# Designing a minibinder against a chalcone isomerase domain-containing protein

The target, from a bacterial chalcone isomerase domain-containing protein: MNWKIPRIGTWGGISLLIAALGAMMALSAQASAAPWQQLRTVGQGEMNWLWFKLYDATFYSQSGRYQPGHYPQALTLTYARDIERDDLLTATAEEWQRLGLGSETQRQQWLGQLAVFWPDVAAGDTLTFYVDEAGVGHFWWQYKPLGTLPDPQFAAAFLAIWLADNSRDPALTRRLRGQL

The starting binder, a 63-residue minibinder: MLEAYKELKRELEESGNKSEEAKELKSYLDQAIEFYEENGDYDEGGRFIFRVKYNMVMKIIKQ

Predicted complex (target, then binder):
Amino acid sequence: MNWKIPRIGTWGGISLLIAALGAMMALSAQASAAPWQQLRTVGQGEMNWLWFKLYDATFYSQSGRYQPGHYPQALTLTYARDIERDDLLTATAEEWQRLGLGSETQRQQWLGQLAVFWPDVAAGDTLTFYVDEAGVGHFWWQYKPLGTLPDPQFAAAFLAIWLADNSRDPALTRRLRGQL
Amino acid sequence: MLEAYKELKRELEESGNKSEEAKELKSYLDQAIEFYEENGDYDEGGRFIFRVKYNMVMKIIKQ
Repeated sequence: MNWKIPRIGTWGGISLLIAALGAMMALSAQASAAPWQQLRTVGQGEMNWLWFKLYDATFYSQSGRYQPGHYPQALTLTYARDIERDDLLTATAEEWQRLGLGSETQRQQWLGQLAVFWPDVAAGDTLTFYVDEAGVGHFWWQYKPLGTLPDPQFAAAFLAIWLADNSRDPALTRRLRGQL
Repeated sequence: MLEAYKELKRELEESGNKSEEAKELKSYLDQAIEFYEENGDYDEGGRFIFRVKYNMVMKIIKQ
């Protein structure tokens, strides 16, 4: 005789509660882990080098318009290729040097800070740079925080890689600024 | 840059990998070879892109 129906109800109730709590916690974590989803899209495009796609990019702002220095803002990169962390750091340093941004000492200090928390990226990974109202930059990998650089000069210099008039890809820059 | 791309293409071909991924990588290598044959070697950005392609080839050769 198996009359464990009350136990089955209790077991099912406990299992449903655990599953429901897990789902709610995961949804809450994803919602709180994506502050740029509160922002409006300004523009989006692809980064290609010699016909070789590196990533898709999307730029966000509070107003949905490109207004330099009017934070919060965010830039999301969804990579199309696997890229090693050290190559990401080298590319960043080269773009800052080409753009004339920061002193050599300042660039090395920023690169040292990025090296602490930047990961290798795989194709499909998303790296987001979110600049808050105070001008503090926050890096996110997928929907997980990676690290923070509070220097507002860093945030401006990092965004300038994509948004400056003399960027490496002016067509992408125009798209990210919401222009054509 | 040209000779580095030619060597990388030879390694990919010698691997015998016939996947769609390998065909796509070969196409990217051919485009780079054609570009450098027509335009000569090119600046610092080219090294970064080469390293990305190199790592992709090595990943599928090792599989």

On the target, a strand-and-loop stretch supplies the hydrophobic Trp49, Leu50, Trp51, Phe52 and Leu54. A neighbouring loop and helix mix Ile83 and Ala91 with the charged Arg81, Asp82, Glu84, Asp87, Glu94 and Arg98, while Arg168 lies on another loop. The starting binder meets this site with helices 2 and 3.

All structures and binding outcomes here are computed predictions, not laboratory measurements. Mutations are always in the binder, and each candidate is built on the running best and compared with it.

## Y28S+F48L+V52A

Problem: In binder helix 2, Tyr28 contacts target Phe52 and hydrogen-bonds to Arg81. In helix 3, Phe48 rests on target Leu54, Ile83, Asp87 and Ala91, and binder Val52 on target Phe52 and Arg81. Which way does predicted affinity move with Y28S+F48L+V52A?

Solution: Downward. The candidate cannot be placed reliably and is dropped. Shrinking three interface side chains together probably removes too much packing, though none can be blamed individually.

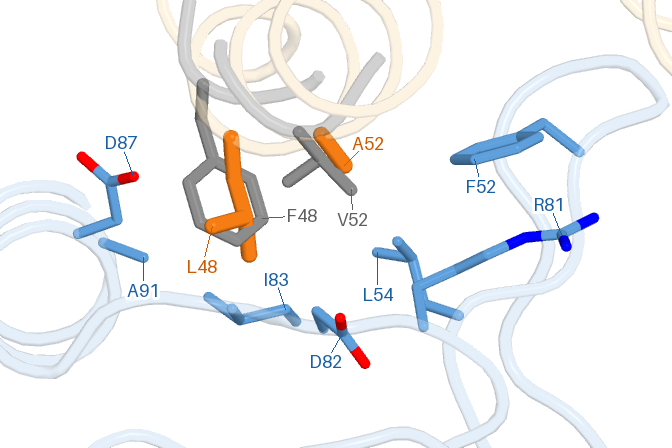
F48L and V52A near target Phe52, Leu54, Arg81 and Ile83, with old side chains gray, new ones orange and target residues blue. Here and below, any dashes link polar atoms that lie close in one sampled model; the text goes by what most predictions agree on, which may be fewer bonds.

## F50V+K53Y+N55K

Problem: In binder helix 3, Phe50 has no consistent target contact, Lys53 leans on target Phe52, and binder Asn55 grazes target Glu84 and Asp87. How would you characterise the impact of F50V+K53Y+N55K on the modelled bound state?

Solution: It is essentially unaltered, so the starting design stays. Binder Tyr53 keeps the contact with target Phe52, and binder Lys55 forms salt bridges to both acids. These may only repay the cost of taking water away from the charges.

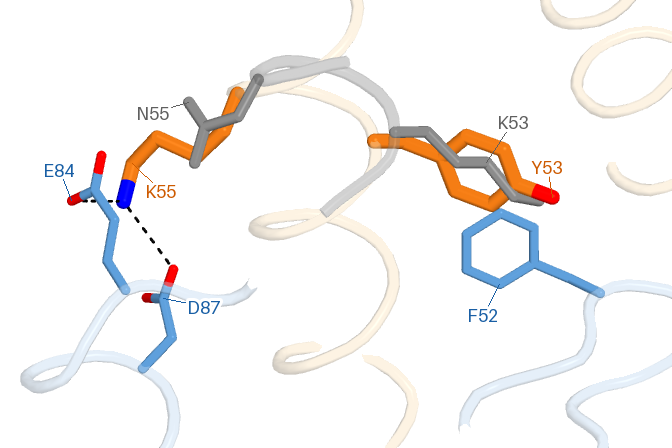
N55K and K53Y with target Phe52, Glu84 and Asp87.

## Q31D

Problem: Binder Gln31, in helix 2, only brushes target Leu50 and Trp51. Does Q31D affect how the binder is predicted to bind?

Solution: It seems to: predicted binding improves, and Q31D is carried forward. The aspartate touches the same pair just as lightly, so the contacts do not explain the gain.

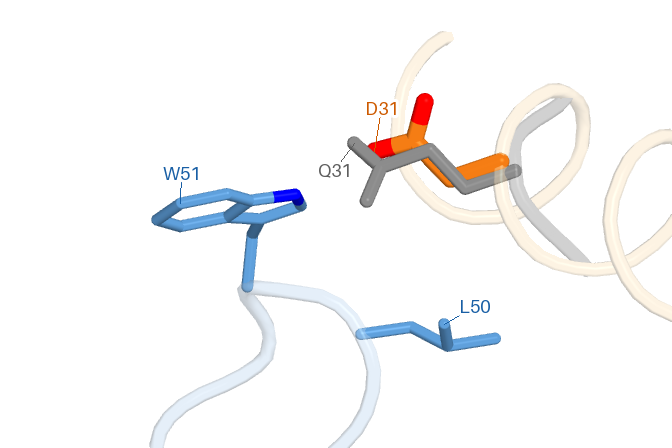
Q31D beside target Leu50 and Trp51.

## G46A

Problem: Binder Gly46, in helix 3, makes no lasting contact with the target. True or false: compared with the running best, G46A changes predicted binding very little.

Solution: False; predicted binding deteriorates sharply, and the mutation is discarded. No dependable bound arrangement emerges, leaving the cause unclear. This particular design may lack room for the added methyl group.

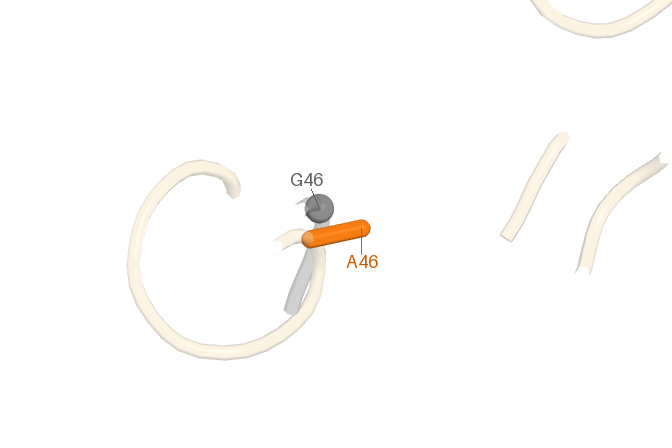
G46A, with no target residue near enough to draw.

## Y28F+E44P+M56E

Problem: Binder Tyr28 contacts target Phe52 and hydrogen-bonds to Arg81. Glu44, in a binder loop, skims target Trp49 and Arg168, while Met56, in binder helix 3, touches target Phe52. Is Y28F+E44P+M56E expected to make the binder stickier?

Solution: Yes, it is predicted to be stickier, and all three mutations are kept. Binder Phe28 lies against target Trp49, Leu50, Trp51 and Phe52, binder Pro44 meets target Ala91 and Arg168, and binder Glu56 has no regular partner. Elsewhere, binder Tyr5 reaches target Trp49, while binder Val52 loses target Phe52 and Arg81. Removing the hydroxyl may free the ring to settle on the hydrophobic stretch, and proline may stiffen the loop, but their contributions cannot be separated.

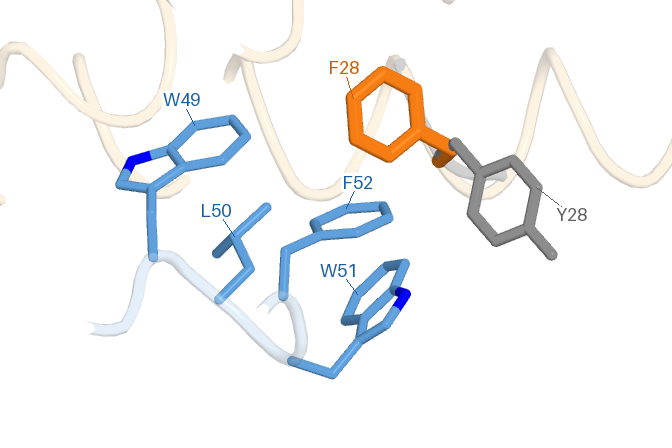
Y28F with target Trp49, Leu50, Trp51 and Phe52, the old binder overlaid on the new pose.

## R51K

Problem: Binder Arg51, in helix 3, lies against target Glu84 and forms salt bridges with it and Asp87. Classify predicted binding after R51K as increased, decreased or unchanged.

Solution: Decreased, by a wide margin. The complex cannot be modelled with confidence, and arginine stays. Positive charge alone appears insufficient: arginine's broad guanidinium group can probably span both acids in a way that lysine's single amine cannot.

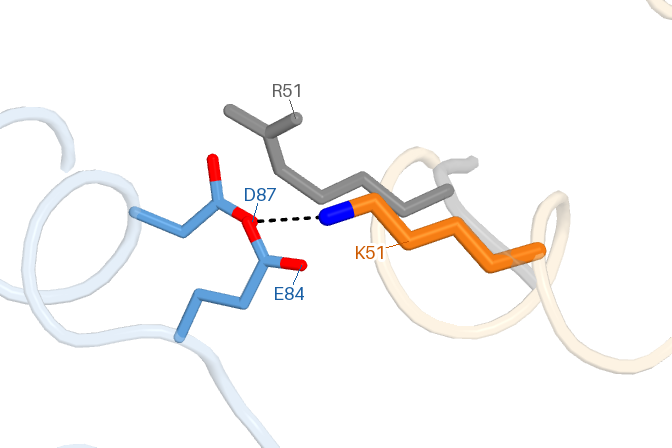
R51K with target Glu84 and Asp87.

## I49E

Problem: Binder Ile49, in helix 3, nestles among target Trp49, Phe52, Leu54 and Arg81. In which direction does computed affinity move with I49E?

Solution: Steeply downward. The candidate has no reliable placement and is rejected. Burying a carboxylate among mostly hydrophobic side chains is probably too costly, even with target Arg81 nearby.

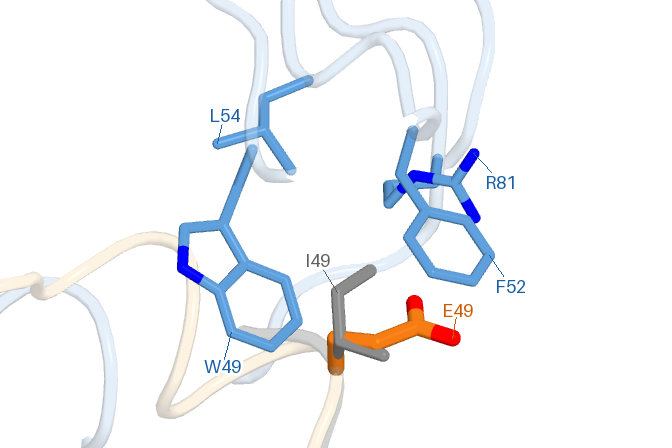
I49E overlaid on the earlier design's pose, with target Trp49, Phe52, Leu54 and Arg81.

## K53A

Problem: Binder Lys53, in helix 3, rests against target Phe52. What does K53A do to the modelled bound state?

Solution: The bound state is predicted to be stabilised, and K53A joins the running best. The alanine hardly reaches target Phe52, but binder Val52 now contacts target Phe52 and Leu54, and binder Pro44 meets target Trp49. Some contacts lapse, including binder Tyr5 with target Trp49. A small side chain may let helix 3 seat more closely, which the bulky tyrosine tried earlier would not.

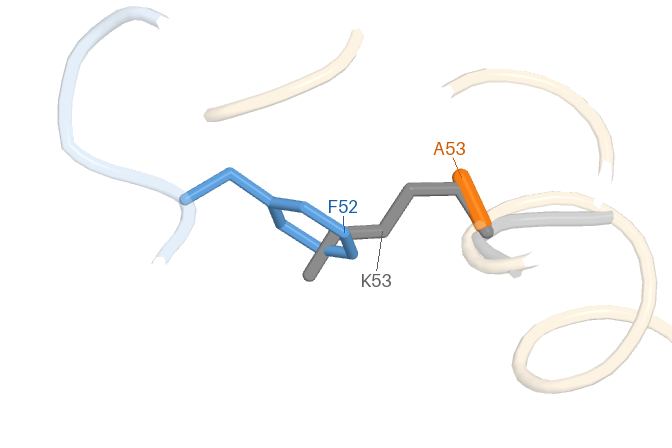
K53A beside target Phe52, the old binder overlaid on the new pose.

## S27A

Problem: Binder Ser27, in helix 2, makes glancing contact with target Trp51. Tell me whether S27A affects predicted binding.

Solution: It doesn't appear to, and serine is retained. The alanine has no persistent target contact, suggesting that the hydroxyl contributes little in this design.

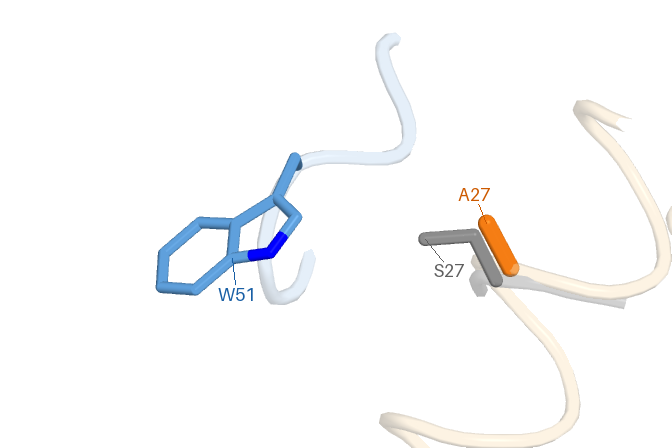
S27A near target Trp51.

## G46A

Problem: Binder Gly46 now lies just within reach of target Arg168. True or false: compared with the present running best, G46A changes predicted binding very little.

Solution: True, so glycine stays. The alanine finds no regular target partner. A mutation that was very damaging earlier is now tolerated, perhaps because the intervening mutations have shifted how the binder sits.

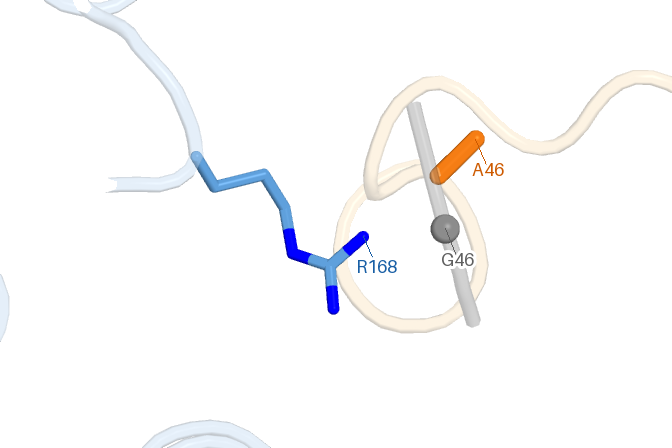
G46A near target Arg168.

## S27Y+D31V+K59R

Problem: Binder Ser27 grazes target Trp51, to which binder Asp31 now hydrogen-bonds. Lys59, in binder helix 3, forms a salt bridge with target Asp82. Is S27Y+D31V+K59R predicted to make the binder stickier?

Solution: No, it is expected to be less sticky, and the candidate is set aside. Binder Tyr27 meets target Trp51 and binder Val31 meets target Leu50, but the hydrogen bond and salt bridge disappear, and binder Phe28 loses target Leu50. The new packing probably fails to repay these losses, though no single mutation is isolated.

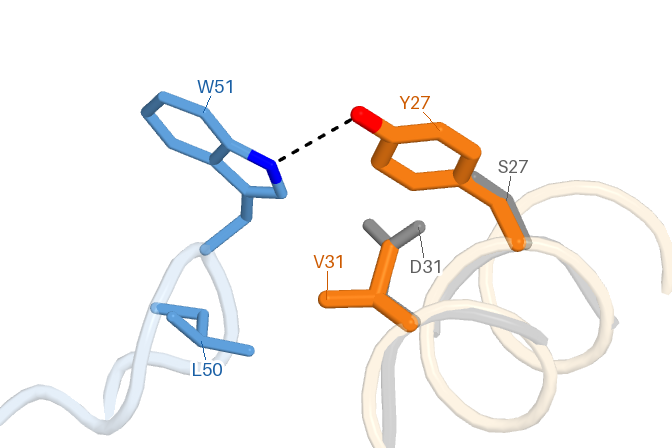
D31V and S27Y with target Leu50 and Trp51.

## F48L

Problem: Binder Phe48, in helix 3, now sits against target Leu54, Ile83, Leu88 and Ala91. Is predicted binding increased, decreased or unchanged by F48L?

Solution: Increased, and F48L is kept. The leucine contacts target Leu54, Asp87 and Ala91, while binder Ala53 closes onto target Phe52. A smaller hydrophobic side chain may fit better between the target's strand and helix. F48L was also in the first candidate, so a losing combination does not condemn each member.

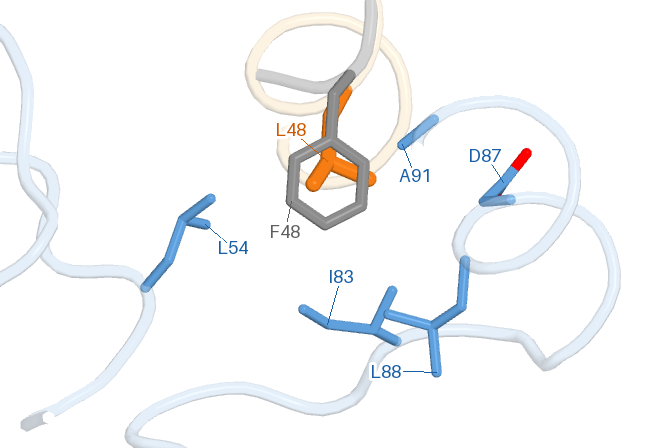
F48L among target Leu54, Ile83, Asp87, Leu88 and Ala91.

## F28W+A32V+R47F

Problem: Binder Phe28 touches target Trp49, Leu50 and Phe52, and its helix 2 neighbour Ala32 touches target Trp49. Arg47, in binder helix 3, forms a salt bridge with target Glu94. Where does predicted affinity move with F28W+A32V+R47F?

Solution: Nowhere much, so the running best stands. Binder Trp28 adds target Trp51 and hydrogen-bonds to the backbone of Trp49 and Leu50. Binder Val32 adds target Leu50, and binder Phe47 trades the salt bridge for packing along the target helix from Asp87 to Glu94. Gains and losses may cancel; more contact need not mean stronger predicted binding.

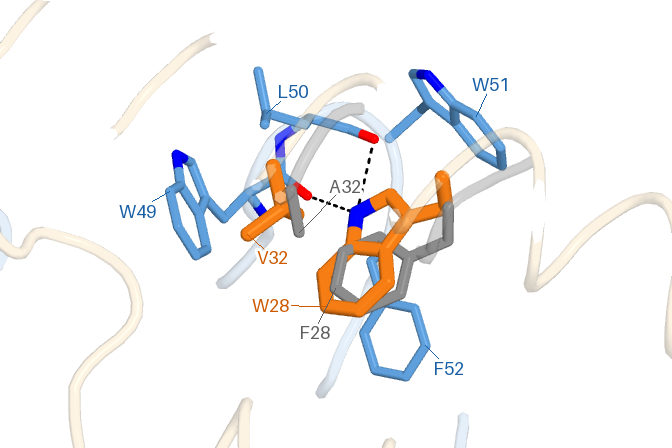
F28W and A32V with target Trp49, Leu50, Trp51 and Phe52.

## Y36F+G46A+I49A

Problem: Binder Tyr36, in helix 2, rests on target Trp49. Binder Gly46 brushes target Arg168, and binder Ile49 contacts target Trp49, Phe52 and Leu54. How would you characterise the impact of Y36F+G46A+I49A on the modelled bound state?

Solution: It is predicted to be stabilised, and all three mutations go forward. Each new side chain lies against target Trp49, which also gains a hydrogen bond with binder Asp43. Binder Glu24 and Phe35 pick up target Trp51 and Leu50 respectively, though binder Ala53 loses target Phe52. Trimming the isoleucine without adding a charge may open a pocket for target Trp49 that binder Phe36 and Ala46 help to line.

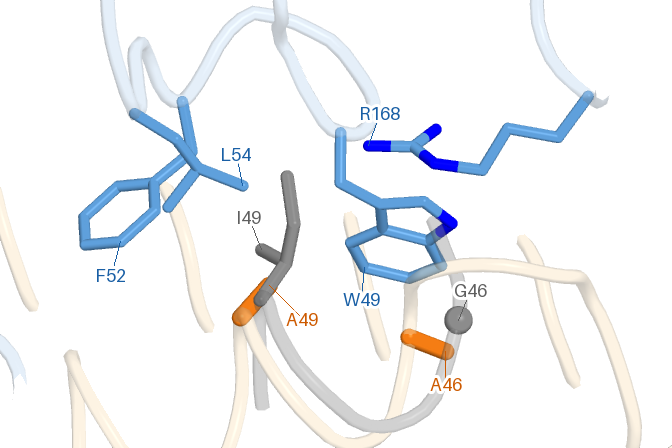
I49A and G46A with target Trp49, Phe52, Leu54 and Arg168.

## Y5F

Problem: Binder Tyr5, in helix 1, is again in contact with target Trp49. Does Y5F affect predicted binding?

Solution: Apparently not, and tyrosine stays. The phenylalanine still meets target Trp49, although binder Phe28 loses its packing with target Leu50, as does binder Asp43 with target Trp49. The hydroxyl seems dispensable.

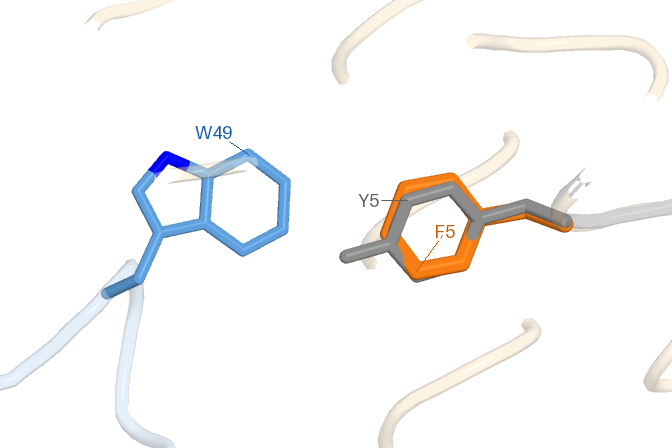
Y5F beside target Trp49.

## A46G

Problem: Binder Ala46, in helix 3, presses against target Trp49. True or false: compared with the running best, A46G changes predicted binding very little.

Solution: False; predicted binding deteriorates greatly, so alanine is retained. The glycine merely skims target Arg168. Binder Tyr5 and Ala32 stop packing against target Trp49, though the tyrosine now hydrogen-bonds to it, and binder Glu24 loses target Trp51. This reversal isolates the methyl group: first harmful, then neutral, it now appears to complete the pocket around target Trp49.

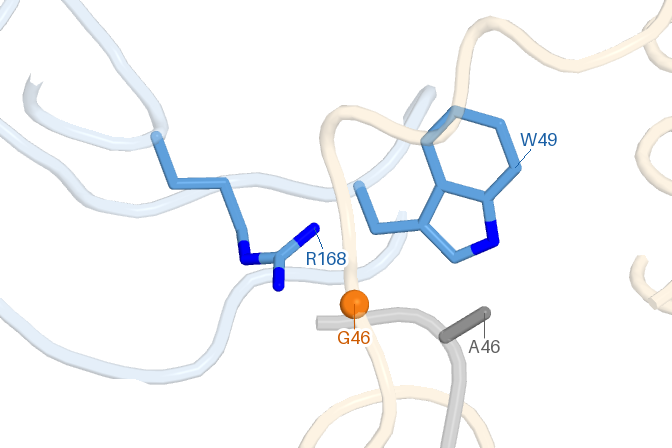
A46G with target Trp49 and Arg168.

## Y28F+Q31D+Y36F+E44P+G46A+F48L+I49A+K53A+M56E

The overall best design: MLEAYKELKRELEESGNKSEEAKELKSFLDDAIEFFEENGDYDPGARLAFRVAYNEVMKIIKQ

It is predicted to bind far better than the starting design, with a confidently modelled interface.

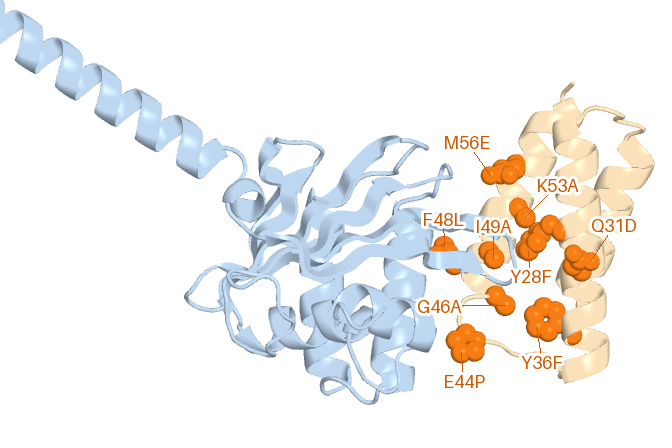
The whole final complex, with the target pale blue, the binder pale orange and side chains that differ from the start as orange spheres.

## What this target wants from a binder

The predictions favor a largely hydrophobic pocket around target Trp49. The binder builds it from rings at positions 5, 28, 35 and 36 and alanines at 32, 46 and 49, with a hydrogen bond from Asp43. Beside it, binder Asp31 hydrogen-bonds to target Trp51. Medium-sized aliphatic side chains at binder positions 48 and 52 suit the surface formed by target Phe52, Leu54, Ile83 and Ala91, with a small residue preferred at binder position 53.

Along the charged part of the site, the predictions favor arginine at binder position 51, bridging target Glu84 and Asp87. Binder Arg47, Glu56 and Lys59 pair with target Glu94, Arg81 and Asp82 respectively, though none of these is tested alone.

In the binder, the predictions argue against glutamate at 49, lysine at 51, shrinking 28, 48 and 52 together, and glycine at 46 once the pocket has formed. They favor fit over added bulk, and the side chain that fits can change as its neighbours do.